A helical minibinder for ribonuclease VapC

The binder covered a surface of gammaproteobacterial VapC formed by several helices and two loops, with a largely hydrophobic centre and polar and acidic side chains around the rim.

Target sequence: MKVAVDSSILVAALLPHEDGHQACVALLEQSSHVTAWPHVMSETFSSLTGGRHGWRAKPNQASQLIDDLLPQLSFTELTATDMSAALREAHLVGVRGGAIYDYLHLVAAKKAGAEAFYTLNSRHFAAVARAGDPHILSPESSL

Starting binder: MKVTYKEFVKKMKGLNEEEAREYYKEARKDYGVSALALRAMVAWAVIDGGLDEVYIKAVDEVLEEEQ

This is the structural model for those sequences.
């Protein structure tokens, strides 16, 4: 079974004190096929270096933490053609502003053929989901 | 598992490099700490817990030996 994840899964897996850490680690280790849109890496980097969680890494430390997760992941790219097509249809789900990134995560997950999309922010993704998108799940609710 | 980050850092600060390698093996085998969870705790023990980067190299070596 192929599943997709957003950056909230990666961030929590990398932060040992955070709520949901164990569930996110378990998801990444127990799933045989985990894919992500590569943008998760820049989002994770932003979170780790920004200090919002009370935990701040220097840029080289954040990149190393992200590298530690790469063996657990495959990546699903969006080409310029994929992006253009997705943006043409974004109005159908009312996507605007920063919600575009959540929408594009789901576009990539569907492109990959993922059956589920895991996030700690399920309501954000549900707001921008299309008919036929992967099921949006929280690792905490599925445990 | 039940090994908290604070307990982990406290334990690690009392260990030399070889003792740390043995503790990593114990955490993996006896406490069921996953490889990802162990790497994350060691990384953060170095980032803000005061431990030397050699402890990261040590955990990488232990996990590679499990290969």
């Amino acid at each position: 079974m192929k599943v997709a994840v957003d950056s909230s899964i990666l961030v929590a897996a990398l932060l040992p004190h955070e709520d949901g850490h164990q569930a996110c680690v378990a998801l990444l280790e127990q799933s045989s096929h985990v894919t992500a849109w590569p943008h998760v890496m820049s989002e994770t980097f932003s979170s780790l270096t920004g200090g919002r969680h009370g935990w701040r890494a220097k840029p080289n430390q954040a990149s190393q933490l992200i590298d530690d997760l790469l063996p657990q992941l495959s990546f699903t790219e969006l080409t310029a053609t994929d992006m253009s097509a997705a943006l043409r249809e974004a109005h159908l789900v009312g996507v605007r502003g920063g919600a575009i990134y959540d929408y594009l995560h789901l576009v990539a997950a569907k492109k990959a053929g993922a059956e589920a999309f895991y996030t700690l922010n399920s309501r954000h993704f549900a707001a921008v989901a299309r008919a036929g998108d992967p099921h949006i799940l929280s690792p905490e609710s599925s445990l | 598992m039940k090994v908290t980050y604070k307990e982990f850092v406290k334990k690690m600060k009392g260990l030399n490099e070889e003792e740390a390698r043995e503790y990593y093996k114990e955490a993996r085998k006896d406490y069921g700490v996953s490889a990802l969870a162990l790497r994350a705790m060691v990384a953060w023990a170095v980032i803000d817990g005061g431990l030397d980067e050699v402890y990261i190299k040590a955990v990488d070596e232990v996990l590679e030996e499990e290969q």

The binder's third helix supplied most of the interface. Its Leu36 lay against the target's Val25, Leu28, Glu29, Leu69 and Gln72. Its Trp44 hydrogen-bonded to the backbone of target Leu14 and packed against Leu15, Pro16, Trp55, Arg56, Ala57 and Leu65. All structures and outcomes here were computed, and none was checked by experiment. Replacements always refer to the binder, and each design was compared with the parent sequence, the best found up to that point.

Lys6Ser with Leu36Tyr ranked worse. Binder position 6 made no steady contact in either form. Tyr36 reached the target's Asp68 but left Val25, Leu28 and Glu29, and the backbone of binder Ala35 lost its hydrogen bond to Glu29, suggesting a poor fit for the larger ring.

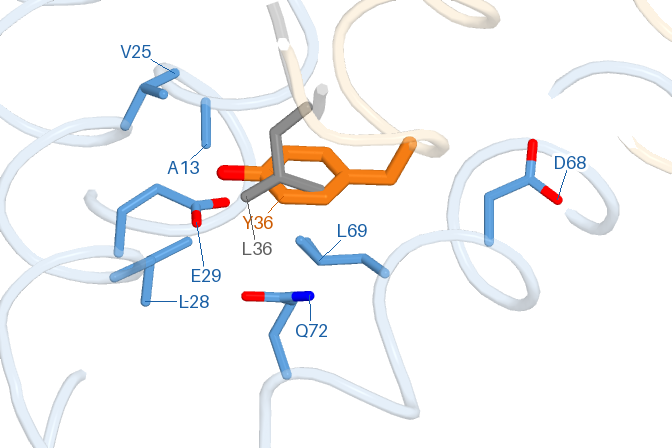
Leu36Tyr near target Val25, Glu29 and Asp68, with the old side chain gray, the new one orange and target residues blue. Each close-up shows one of several predicted models, with close polar atoms joined by dashes; some don't hold up in repeat predictions, and the text doesn't count them.

Leu36Val with Ile47Arg ranked far worse, and no reliable binding mode emerged. Valine may have been too short to fill the leucine site, while arginine brought charge where isoleucine had touched the target's Ala57, Gln61 and Leu65. Either could have been responsible.

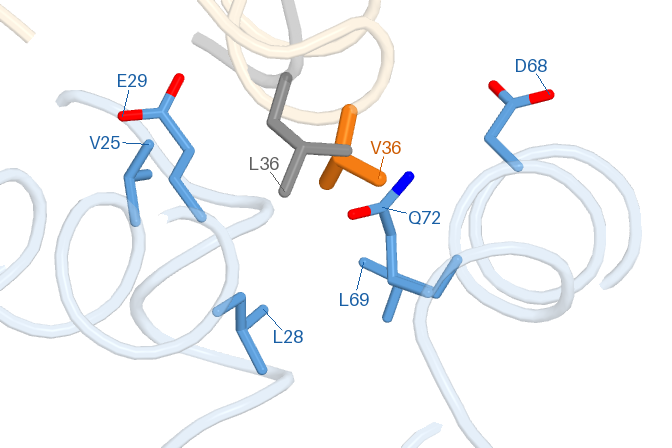
Leu36Val with target Val25, Leu28, Glu29 and Leu69.

Arg39Asn with Trp44Ile gave a far poorer predicted binder, which could not be placed with confidence. Asparagine could not reproduce arginine's salt bridge to target Asp68, and isoleucine lacked both the breadth of tryptophan and its hydrogen-bond donor.

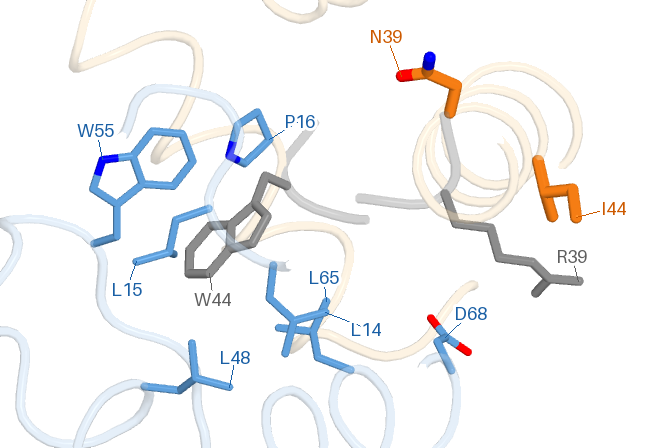
Trp44Ile and Arg39Asn laid onto the earlier pose, with target Leu14, Trp55 and Asp68.

Tyr5Phe with Ala37Arg improved the modelled interface. Ala37 had only grazed the target's His21 and Val25, whereas arginine hydrogen-bonded to His21 and lay along His21 and Gln22. Phe5, in the binder's first helix, kept target Pro16 but lost Trp55. Arginine's reach into the polar rim was the likelier benefit, though it was not isolated. This design became the parent sequence.

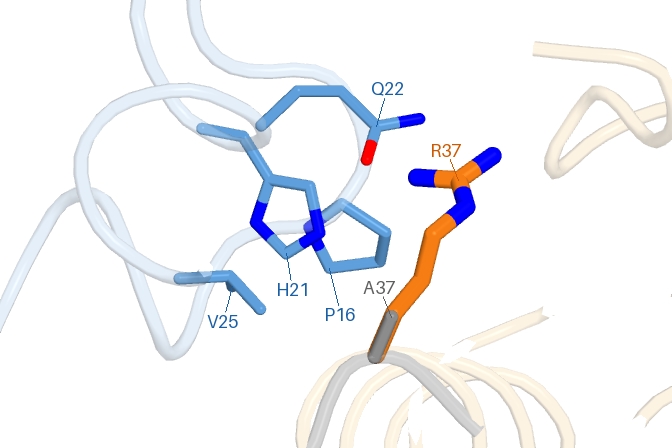
Ala37Arg with target Pro16, His21, Gln22 and Val25.

Phe5Tyr with Ala43Glu was expected to hurt considerably. Tyr5 added a contact with target His17. Glu43 packed on target Leu65, which alanine had scarcely reached, but put negative charge beside Asp68, a plausible source of repulsion. Binder Trp44 also lost Arg56 and Ala57.

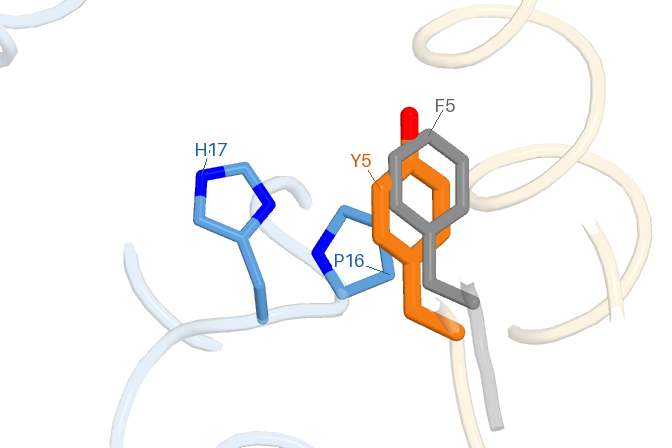
Phe5Tyr beside target Pro16 and His17.

With Phe5Met and Ala40Asn, the modelled interface deteriorated sharply and its arrangement became uncertain. Phe5 had rested on target Pro16, and Ala40 on Leu14 and Pro16. A larger, polar asparagine may not have fitted that close nonpolar contact, although losing the ring could also have mattered.

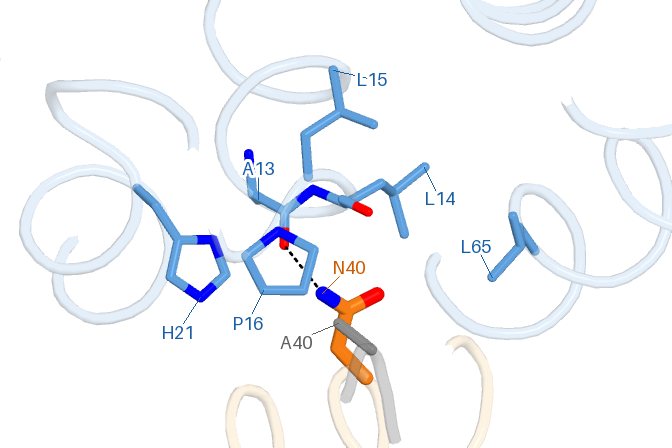
Ala40Asn among target Leu14, Leu15 and Pro16.

Leu36Phe with Arg39Lys ranked far worse. Lys39 formed a salt bridge with target Asp68, against which arginine had merely packed in the parent sequence. Phe36 gained the target's Ala13 and Leu14 while losing Leu28 and Gln72. The ring may have sat awkwardly, but the contacts did not explain so large a drop.

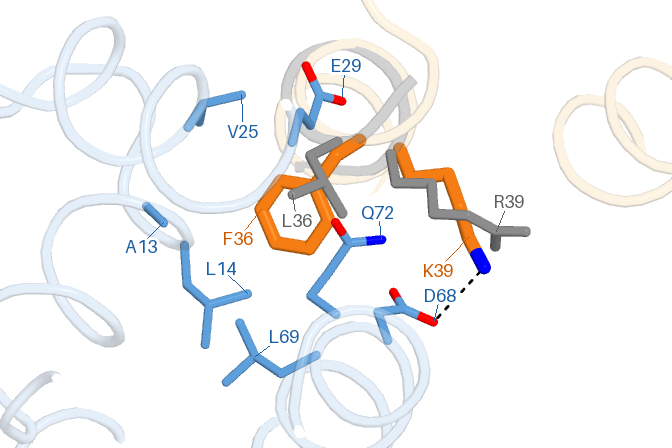
Leu36Phe and Arg39Lys with target Ala13, Leu14, Val25 and Asp68.

A far poorer predicted binder also came from Phe5Leu with Leu36Tyr. Leu5 touched target His17 instead of Pro16. Tyr36 hydrogen-bonded to Glu29 but again abandoned Val25 and Leu28. Binder Ala35 lost its bond to Glu29 and Arg37 left His21, suggesting that the ring disturbed its neighbours.

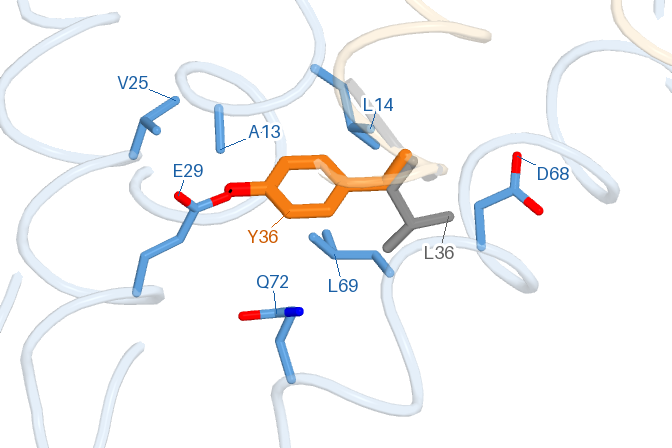
Leu36Tyr with target Val25, Glu29 and Asp68, the old binder laid onto the new pose.

Arg37Leu with Ala43Lys ranked far worse. Leu37 still touched target His21 but gave up the hydrogen bond and the contact with Gln22. Lys43 made a salt bridge to Asp68 and a hydrogen bond to the Gln64 backbone. These gains came with losses elsewhere, as binder Phe5, Ala35 and Ala40 parted from Pro16, Glu29 and Leu14, respectively.

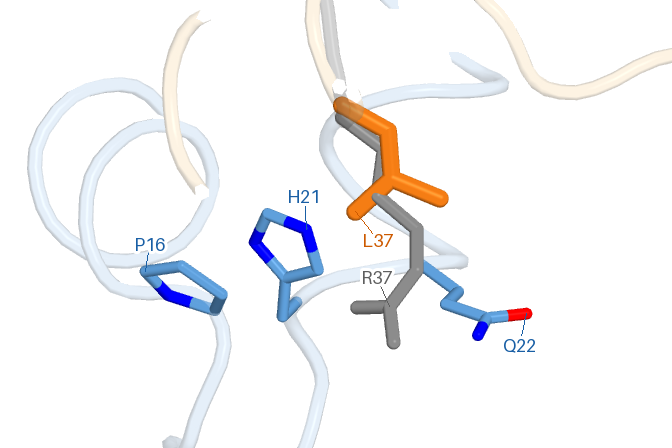
Arg37Leu beside target Pro16, His21 and Gln22.

Phe5Arg with Ile47Met was expected to hurt badly, and yielded no dependable pose. Arginine replaced the ring on target Pro16 with a charged chain, and flexible methionine replaced the branched side chain on Ala57 and Gln61. Their effects could not be separated.

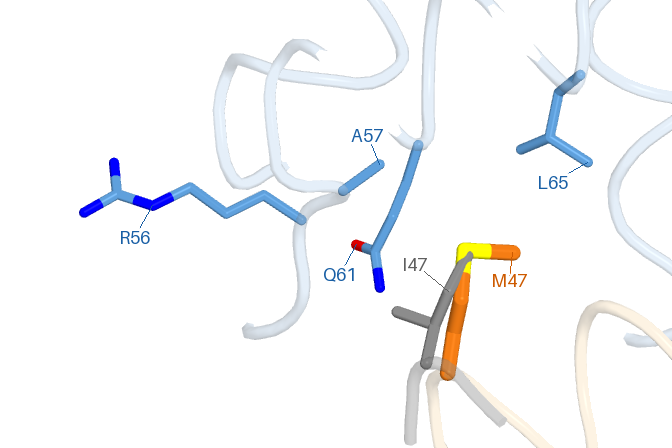
Ile47Met near target Ala57, Gln61 and Leu65.

Ala35Leu with Ala43Lys ranked better. Leu35 kept the backbone hydrogen bond to target Glu29 and added no contact. Lys43 extended well beyond alanine, lying along Gln64, Leu65 and Asp68 and forming a salt bridge with Asp68. Its hydrocarbon stem and positive tip seemed well matched to this patch, and its earlier setback may have reflected the loss of binder Arg37. Both replacements entered the parent sequence.

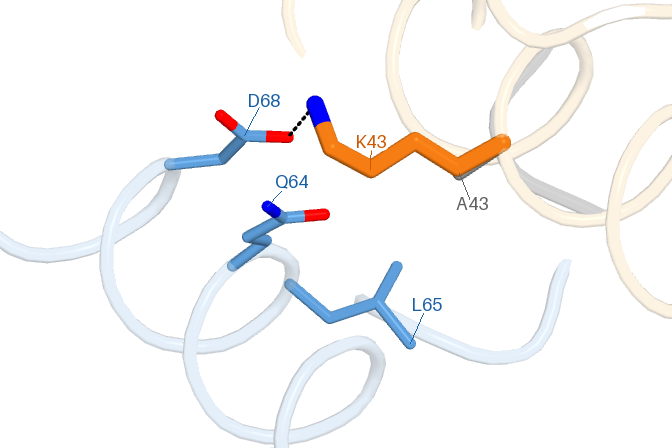
Ala43Lys with target Gln64, Leu65 and Asp68.

Arg39His with Trp44Glu made the modelled interface deteriorate severely, leaving no credible placement. Histidine offered a shorter, mostly neutral partner for target Asp68. Glutamate put a charge into tryptophan's largely hydrophobic site, where burial would probably be costly.

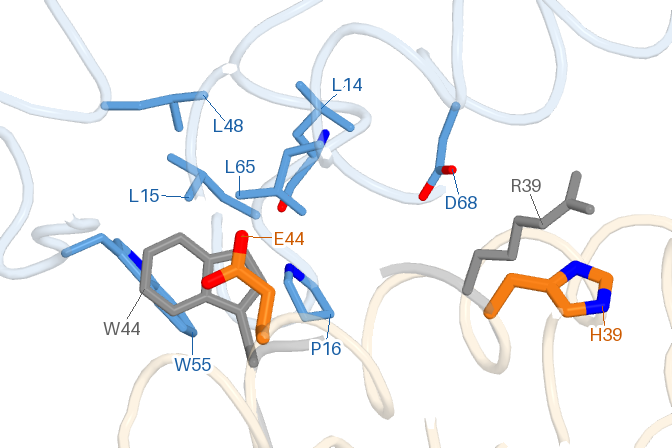
Trp44Glu and Arg39His laid onto the earlier pose, with target Leu15, Trp55 and Asp68.

Phe5Tyr with Lys43Arg ranked about the same, so the parent sequence stayed. Arg43 preserved lysine's packing and its salt bridge to target Asp68, suggesting that either long cation would serve. Tyr5 added His17 to Pro16 and Trp55, both of which Phe5 touched in this parent.

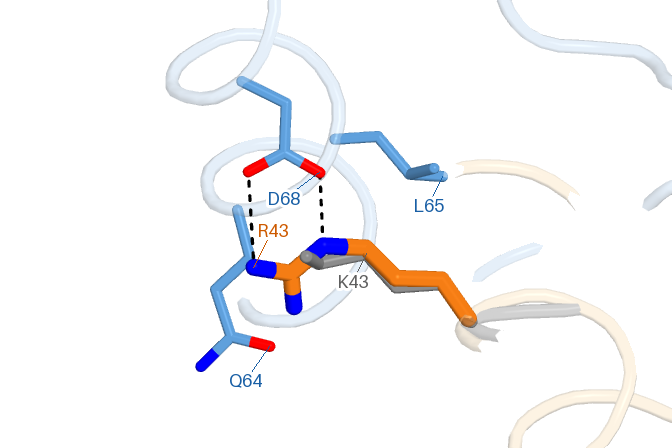
Lys43Arg with target Gln64, Leu65 and Asp68.

Phe5Tyr with Leu35Glu left the ranking essentially unchanged and was not kept. Tyr5 retained target Pro16 and Trp55, and Glu35 retained the bond to Glu29. Because that bond came from the binder's backbone, very different side chains could apparently support it.

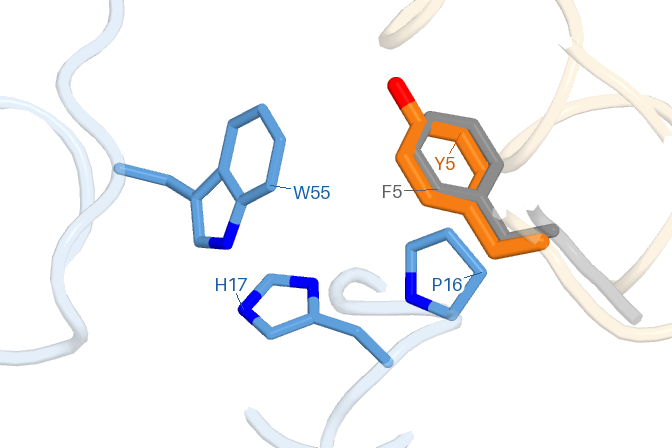
Phe5Tyr with target Pro16, His17 and Trp55.

Leu35Ser with Lys43Thr was a poorer predicted binder. Ser35 lost the backbone bond to target Glu29, and neighbouring Leu36 slipped off Val25. Short, uncharged Thr43 kept Leu65 but lost Gln64 and the Asp68 salt bridge. Both changes may have contributed.

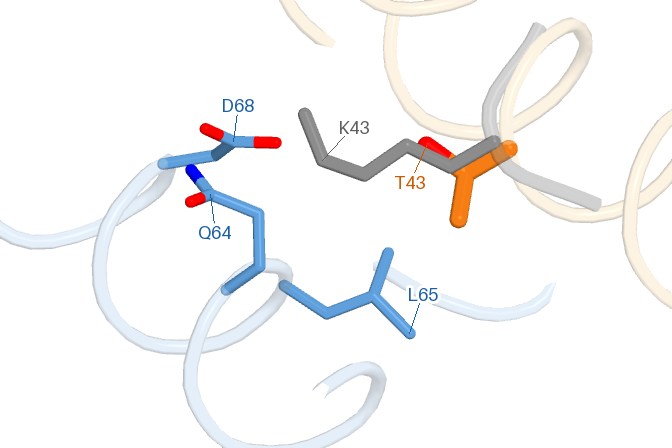
Lys43Thr beside target Gln64, Leu65 and Asp68.

Ser34Tyr with Trp44Gln ranked far worse, with no trustworthy model of the complex. Ser34, in the loop before the binder's third helix, had hydrogen-bonded to target Glu29, a role bulky tyrosine might not fill. Glutamine could donate a hydrogen bond but lacked tryptophan's broad packing surface.

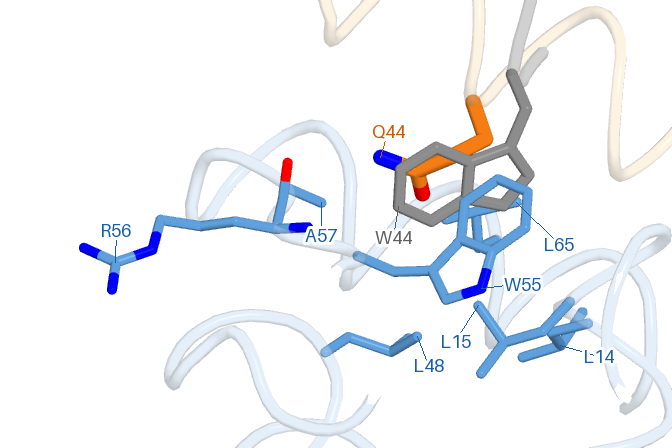
Trp44Gln laid onto the earlier pose, with target Leu14, Trp55 and Leu65.

Arg37Leu with Lys43Val was expected to hurt greatly. Leu37 touched only target Val25, losing Gln22 and the hydrogen bonds that arginine made in this parent to His21 and the Pro16 backbone. Val43 kept only Leu65. The binder shifted, and although its Arg39 gained a salt bridge to Asp68, positions 34 and 35 lost their bonds to Glu29.

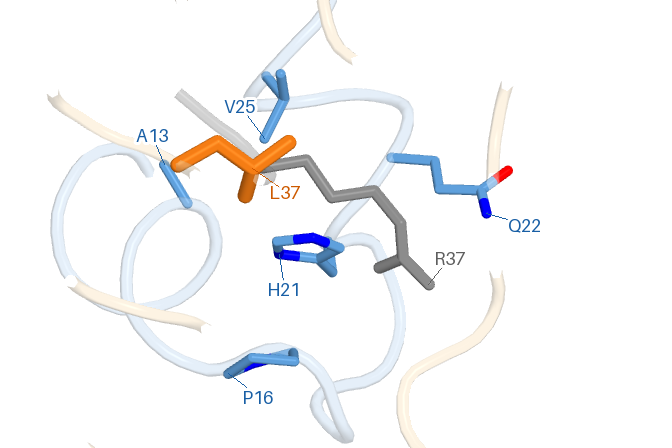
Arg37Leu with target Pro16, His21, Gln22 and Val25.

The best design overall carried Tyr5Phe, Ala35Leu, Ala37Arg and Ala43Lys. It ranked far better than the start, and its interface was predicted with confidence.

Final binder: MKVTFKEFVKKMKGLNEEEAREYYKEARKDYGVSLLRLRAMVKWAVIDGGLDEVYIKAVDEVLEEEQ

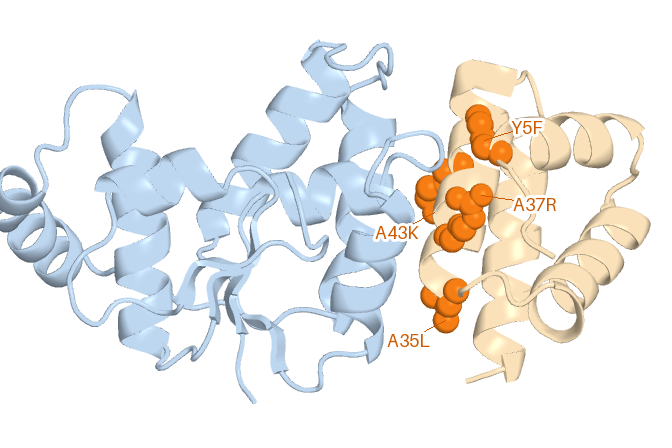
The final complex, with the target pale blue, the binder pale orange and side chains that differ from the start as orange spheres.

Replacements always came in pairs, so individual preferences remained inferences. The predictions favored a hydrophobic core of binder Trp44, between the target's loops, and Leu36, against its Val25, Leu28 and Leu69, supported by small Ala40 and branched Ile47. At the rim, they favored Arg37 reaching target His21 and a long cation, lysine or arginine, at position 43 beside Asp68. The better designs also retained Arg39 near Asp68 and the hydrogen bonds from Ser34 and the position 35 backbone to Glu29. Position 5 accepted phenylalanine or tyrosine over target Pro16, and position 35 accepted leucine or glutamate.

On the binder side, the predictions argued against replacing Trp44, putting a ring or a shorter side chain at 36, asparagine at 40 or leucine at 37, and using an acidic or short side chain at 43.